# A minibinder against a PqqD family lasso peptide chaperone

The target is a PqqD family chaperone of lasso peptide biosynthesis from Actinomycetes, or possibly one domain of it.

Target sequence: MPFTLAGHITWTRTEYGMVLLDEAKGAYWNLNPTGVTVLQVLLDSGDLDAAAAALVQEHAVDVGTARADADELLSALRSAGLVLERG

The site covered a small sheet running from T10 to L31, its loops, and neighbouring helical residues including T34, D69 and L73. The binder was a 91-residue miniprotein.

Starting design: SEEEALKFVALAALFALKFEKNKDKFKSKKIKEKYEKIKKILLKEASEILKEEQEKNNGKSLINKFKIPAEDKDSEEMKKIKKIIKKVLEQ

Backbone model:
């Protein structure tokens, strides 16, 4: 099932990435351009393999590295409460 | 410091968020366009700061967490933002 941004999280694009804001917790996160790619694919499909494929295609990295990077980002996003899995 | 360099980023993001939430409430197209220009200027500078801070840290993390600073109307970052706002509105 796809992921969604938690409802209280807001965001804005910057020239070199994205900033996500949690005003209630008093925190913000920045994503670099690679992180934006992974986030967008995860929100569209919920598929780590698709996110890894996008990284391989866009950044010329091997699939193993790309999958590890995508998995690490998803784990961080979930841990931070930024994304939720749709039930 | 990294925390102080990134204070501007947090304030710029808050401005952009507030603008997006209220953009349909402007009564003047000209004033709305000026605020959109302010947003673009602030986000461009925020991006430069983020790139510089990422380069200092070898740029490996896809995501980094920071604290939103306490509001301080007298901070150098807020004074800089107010100067940008005033300059664009006076155009």
């Amino acid at each position: 099932m796809p992921f969604t941004l938690a409802g209280h999280i807001t965001w804005t694009r910057t020239e070199y990435g994205m900033v996500l804001l949690d005003e209630a917790k008093g925190a913000y996160w920045n994503l670099n351009p690679t992180g934006v790619t992974v986030l967008q694919v995860l929100l569209d499909s919920g598929d780590l393999d698709a996110a890894a494929a996008a990284l391989v295609q866009e950044h010329a990295v091997d699939v193993g590295t790309a999958r590890a990077d995508a998995d690490e980002l998803l784990s961080a996003l979930r841990s931070a409460g930024l994304v939720l899995e749709r039930g | 410091s990294e925390e102080e360099a990134l204070k501007f980023v947090a304030l710029a993001a808050l401005f952009a968020l507030k603008f997006e939430k209220n953009k349909d409430k402007f009564k003047s197209k000209k004033i709305k366009e000026k605020y959109e220009k302010i947003k673009k200027i602030l986000l461009k500078e925020a991006s430069e700061i983020l790139k510089e801070e990422q380069e200092k840290n070898n740029g490996k993390s896809l995501i980094n967490k920071f604290k939103i600073p306490a509001e301080d109307k007298d901070s150098e970052e807020m004074k800089k933002i107010k100067k940008i706002i005033k300059k664009v509105l006076e155009q």

The binder's first helix lay across the target's sheet, and its second passed the target's Y16. Binder residues 62 to 68 ran alongside the target's edge strand, making backbone hydrogen bonds to N32, N30, Y28 and G26.

Nothing here was measured: the structures were modelled, and every verdict on binding came from a score for the predicted interface. Each candidate was made from, and compared with, the best design so far, called the template. All substitutions were in the binder.

## The binder's strand and first helix

The first candidate, I63D, was far inferior to the starting design by the score. I63 had packed from the binder's strand against the target's W29, L31 and L73, whereas the aspartate variant yielded no reliable pose. Burying a carboxylate among these nonpolar side chains would strip its water without supplying a partner, which probably explains the result.

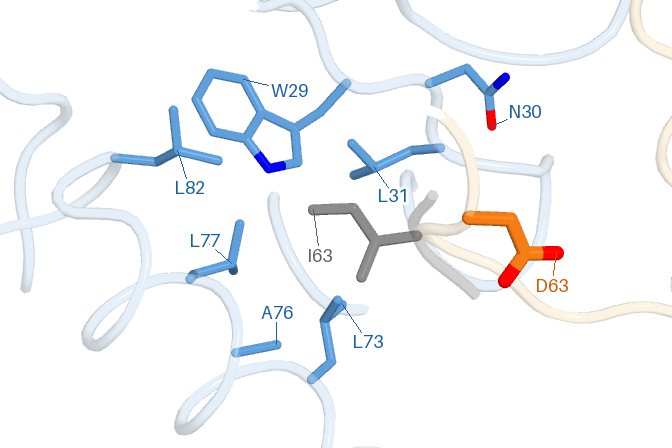
I63D, laid onto the earlier design's pose near the target's W29, L31 and L73, with the old side chain gray, the new one orange and target residues blue. The close-ups each come from a single predicted structure, whose polar contacts are dashed; only those that persist from model to model count as bonds in the text.

A13S, in the first helix, scored about level with the template and was not kept. The alanine had only grazed the target's V19 and L21, and the serine packed against V19 and Y28. Nearby, the backbone hydrogen bond to the target's Y28 passed from binder L6 to A10. There seemed to be room for a hydroxyl, but no net benefit from it.

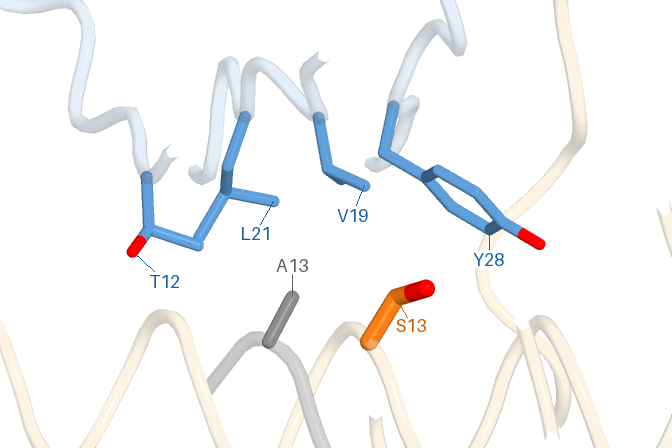
A13S with the target's T12, V19, L21 and Y28.

The score rated A16M/L17M/S61A inferior. In the first helix, M16 lost the alanine's contact with the target's T12, while M17 kept T10 and added L21. In the loop before the strand, A61 exchanged a backbone hydrogen bond to the target's N32 for packing on T34 and L73, and neighbouring binder L62 lost T34 and G35. No single substitution could be blamed.

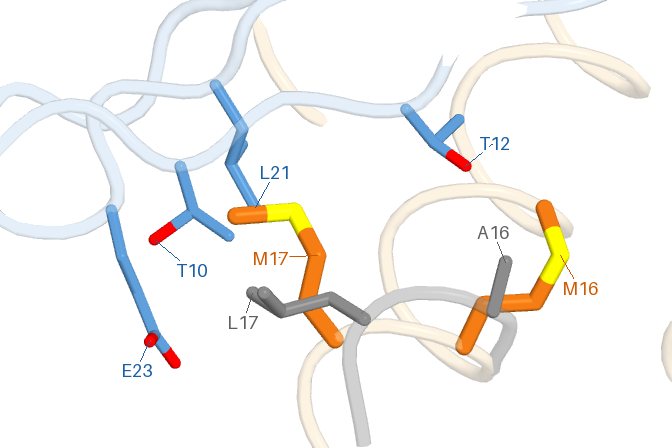
A16M and L17M with the target's T10, T12, L21 and E23.

## The second helix

Q54M was superior by the score and became the template. The glutamine had scarcely reached the target's N32, but the methionine packed against Y16, N30, L31 and N32, and binder L50 also gained Y16. A flexible, nonpolar side chain probably settled more closely between the tyrosine ring and the end of the target's strand.

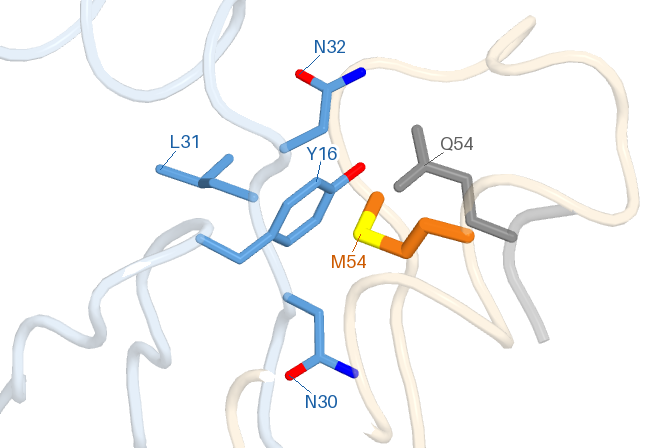
Q54M with the target's Y16, N30, L31 and N32.

L50V, one helical turn away, gave an inferior score. Both leucine and valine touched the target's Y16 and N30, so the contacts offered no clear explanation. Valine is shorter and less favourable in a helix, and either property could have mattered.

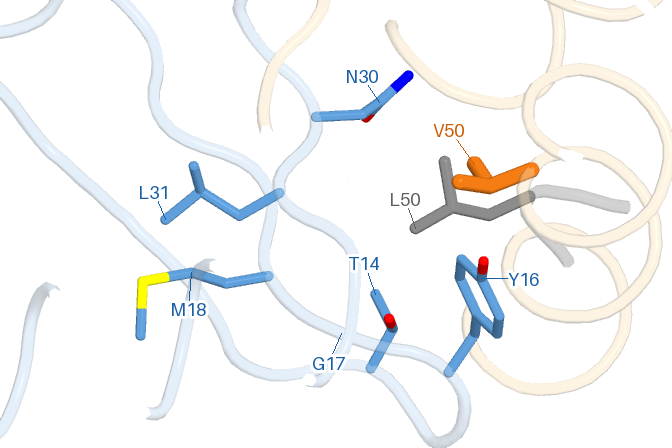
L50V with the target's T14, Y16, M18 and N30.

## The target's sheet and hairpin turn

With A13G the score was far inferior. In this template the alanine rested on the target's V19, whereas glycine merely brushed Y28, and binder L6 lost its backbone hydrogen bond to Y28. Removing the methyl group probably left a gap and loosened the helix. Serine, which retains that carbon, had been tolerated.

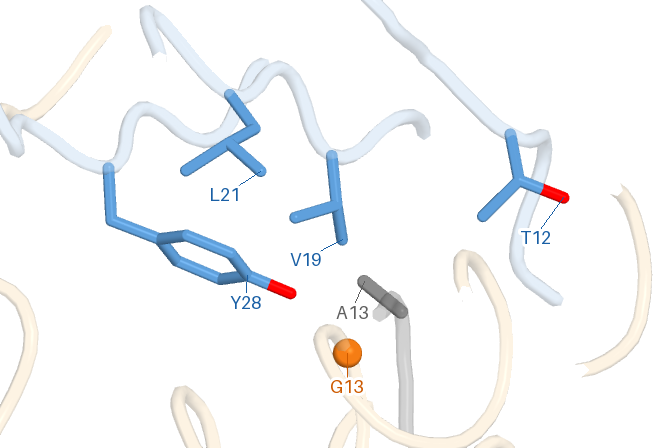
A13G with the target's V19, L21 and Y28.

I68N, in the loop after the binder's strand, also proved far inferior by the score. The isoleucine had packed against the target's E23, G26, A27 and Y28. Asparagine kept only G26, including the backbone hydrogen bond. A new salt bridge from binder K21 to the target's E23 evidently did not compensate, suggesting that this corner needed nonpolar cover.

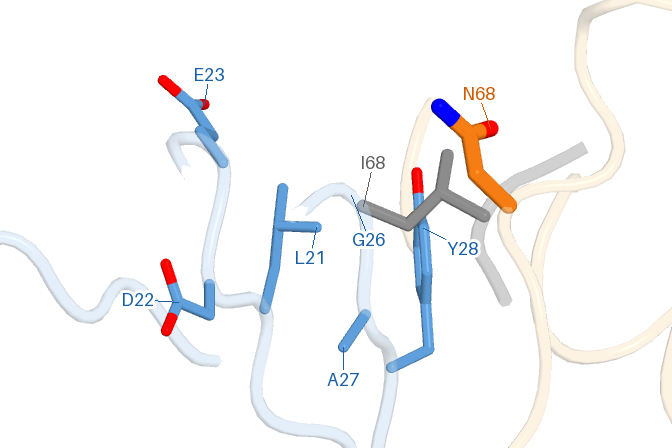
I68N with the target's E23, G26, A27 and Y28.

At the same position, I68L earned a superior score and joined M54 in the template. Leucine touched the same four target residues as isoleucine and kept the bond to G26, so the contacts did not account for the gain. Its different branching may simply have fitted the surface better.

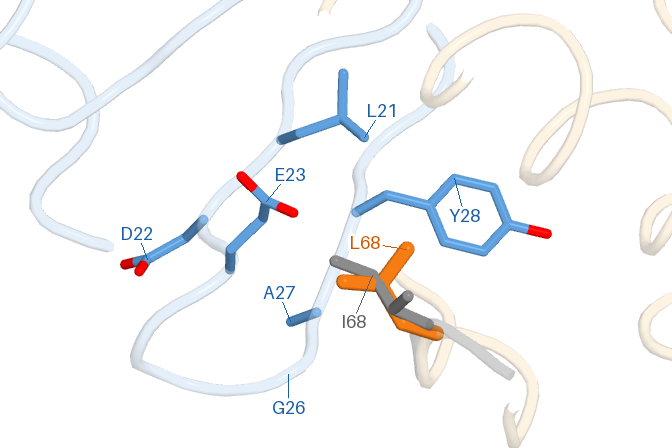
I68L with the target's L21, E23, G26, A27 and Y28.

L14R/L17I/F66Y came out superior by the score, and all three were carried forward. In the first helix, R14 replaced leucine's packing on the target's L21 and E23 with a salt bridge to E23. I17 retained T10 and added W11 and L21. On the strand, Y66 kept phenylalanine's packing and backbone hydrogen bond with the target's Y28. Charge pairing and broader cover of the sheet were both plausible contributors, but none of the three was tested alone.

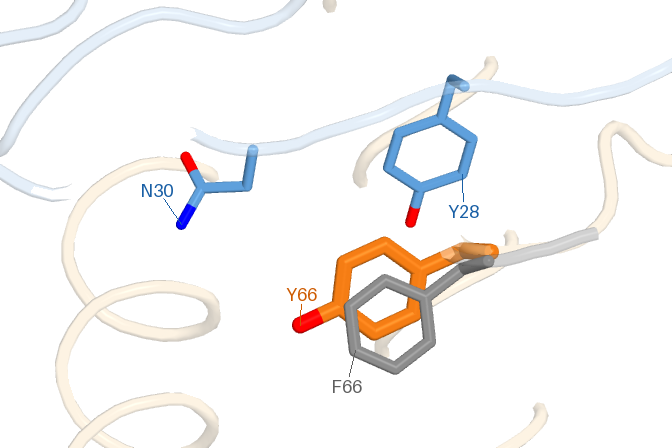
F66Y with the target's Y28 and N30.

## Along the paired strands

N64Y left the score essentially unchanged and was not adopted. Asparagine and tyrosine both made a backbone-to-backbone hydrogen bond with the target's N30, an interaction that asks little of the side chain.

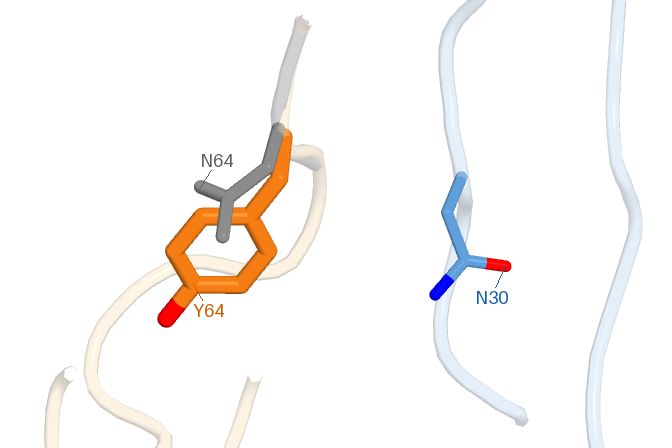
N64Y with the target's N30.

By the score, N64Y/K65W/K67F was far inferior. Y64 again held the bond to the target's N30. K65 had packed against A27 and W29, but tryptophan kept only W29, and position 67 remained marginal, skimming G26 and A27 in place of G26 and Y28. Binder A13 and L68 both lost the target's L21. Since N64Y alone had been neutral, the cost probably came from one or both lysine replacements, or from crowding so many aromatic rings onto one strand.

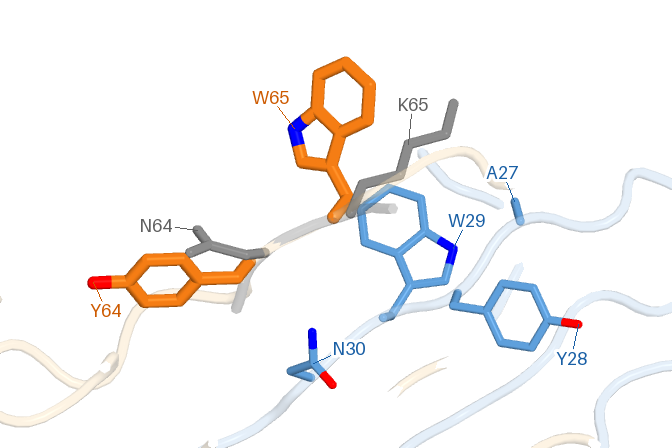
N64Y and K65W with the target's A27, Y28, W29 and N30.

## The flanks of the interface

I17F, in the first helix, was inferior to the template by the score. Isoleucine had touched the target's T10, W11 and L21, and phenylalanine reached only T10. The larger, rigid ring apparently could not settle onto the sheet as the aliphatic side chain had.

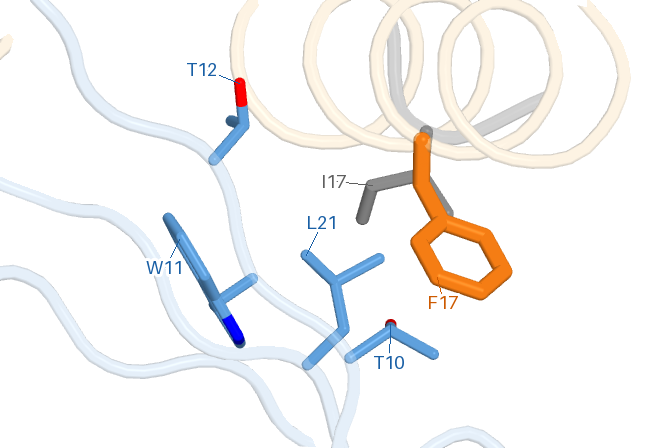
I17F with the target's T10, W11, T12 and L21.

The score barely distinguished S61R/L62I/K65R from the template, which stayed in place. In the loop, R61 and I62 preserved the backbone hydrogen bonds to the target's N32, and I62 added packing on N32 and D69 to leucine's T34 and L73. On the strand, R65 lay against A27 and W29 as lysine had. The main interactions thus survived, although small opposing effects could have cancelled.

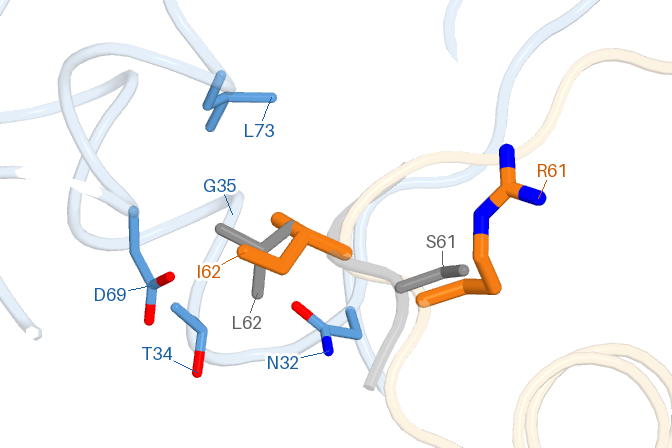
S61R and L62I with the target's N32, T34, D69 and L73.

M54H, in the second helix, scored on a par with the template and was not retained. Methionine now packed against the target's Y16 and N32, and histidine did the same while hydrogen bonding to both. Those bonds may only have repaid the cost of desolvating the ring. Close packing, shared by both residues but missing with glutamine, seemed to be what counted.

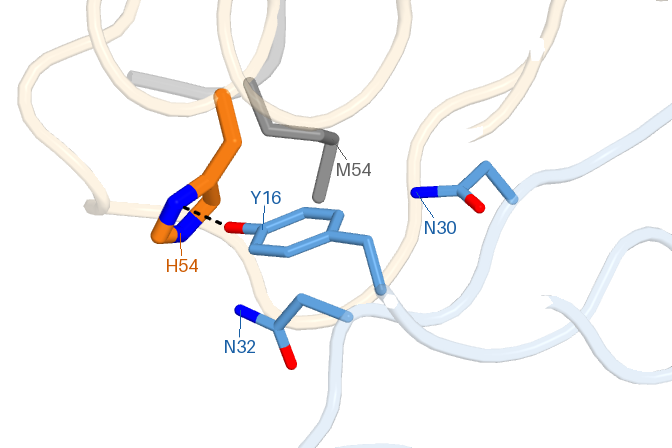
M54H with the target's Y16, N30 and N32.

## The central helix and strand contacts

A13R received a far inferior score. Alanine sat against the target's V19 and L21 in this template, whereas arginine lost both and hardly touched T12. Binder V9 and A16 also lost their hold on the target's Y28 and T12, respectively. A long, charged side chain probably could not fit beneath the helix. Together with glycine and serine, this pointed to a space suited to a small side chain.

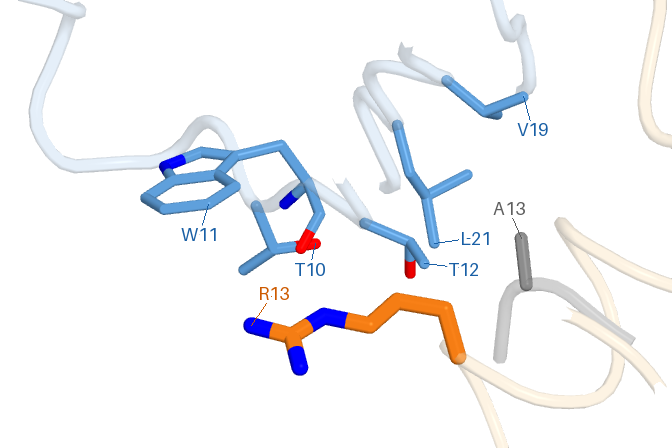
A13R with the target's T12, V19 and L21.

N64M made no appreciable difference to the score, and the template kept its asparagine. The backbone hydrogen bond to the target's N30 persisted, as it had with tyrosine, again suggesting a position that worked through its main chain.

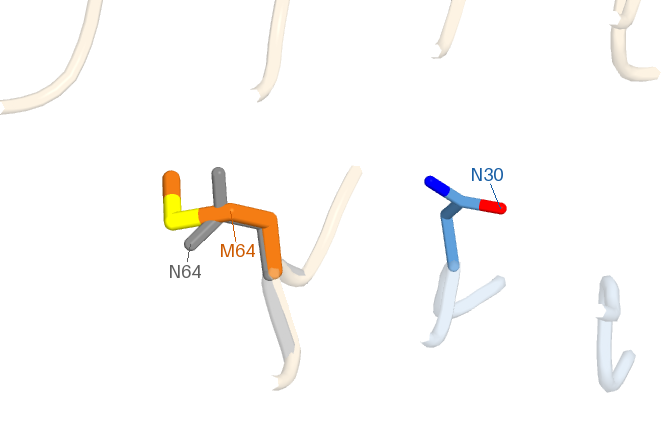
N64M with the target's N30.

## The assembled interface

The best design carried L14R/L17I/Q54M/F66Y/I68L. It was far superior to the start by the score, and its interface was predicted with confidence.

Final design: SEEEALKFVALAARFAIKFEKNKDKFKSKKIKEKYEKIKKILLKEASEILKEEMEKNNGKSLINKYKLPAEDKDSEEMKKIKKIIKKVLEQ

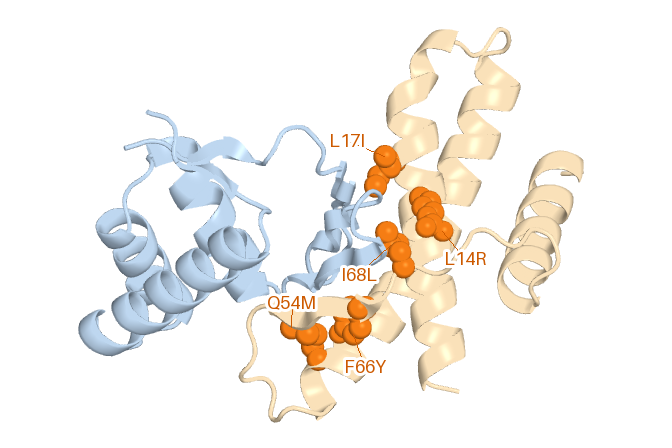
The final complex, with the target pale blue, the binder pale orange and the side chains that differ from the start shown as orange spheres.

The predictions favoured a binder that paired its backbone with the target's edge strand from G26 to N32 and anchored that pairing with nonpolar side chains. Binder position 63 called for a hydrophobic residue such as isoleucine against the target's W29, L31 and L73. Position 68 did best with leucine over the turn from E23 to Y28. Position 64 accepted varied side chains, and lysine or arginine served at 65.

In the first helix, the preference was for alanine or serine at 13, over the target's V19, and isoleucine rather than phenylalanine at 17. Binder R14, paired with the target's E23, and Y66, against Y28, were supported only as a group with I17. In the second helix, the models preferred leucine to valine at 50, and methionine or histidine at 54 to pack against the target's Y16 and N32.

The predictions argued against aspartate at binder position 63, asparagine at 68, glycine or arginine at 13, and a run of aromatic residues along the strand.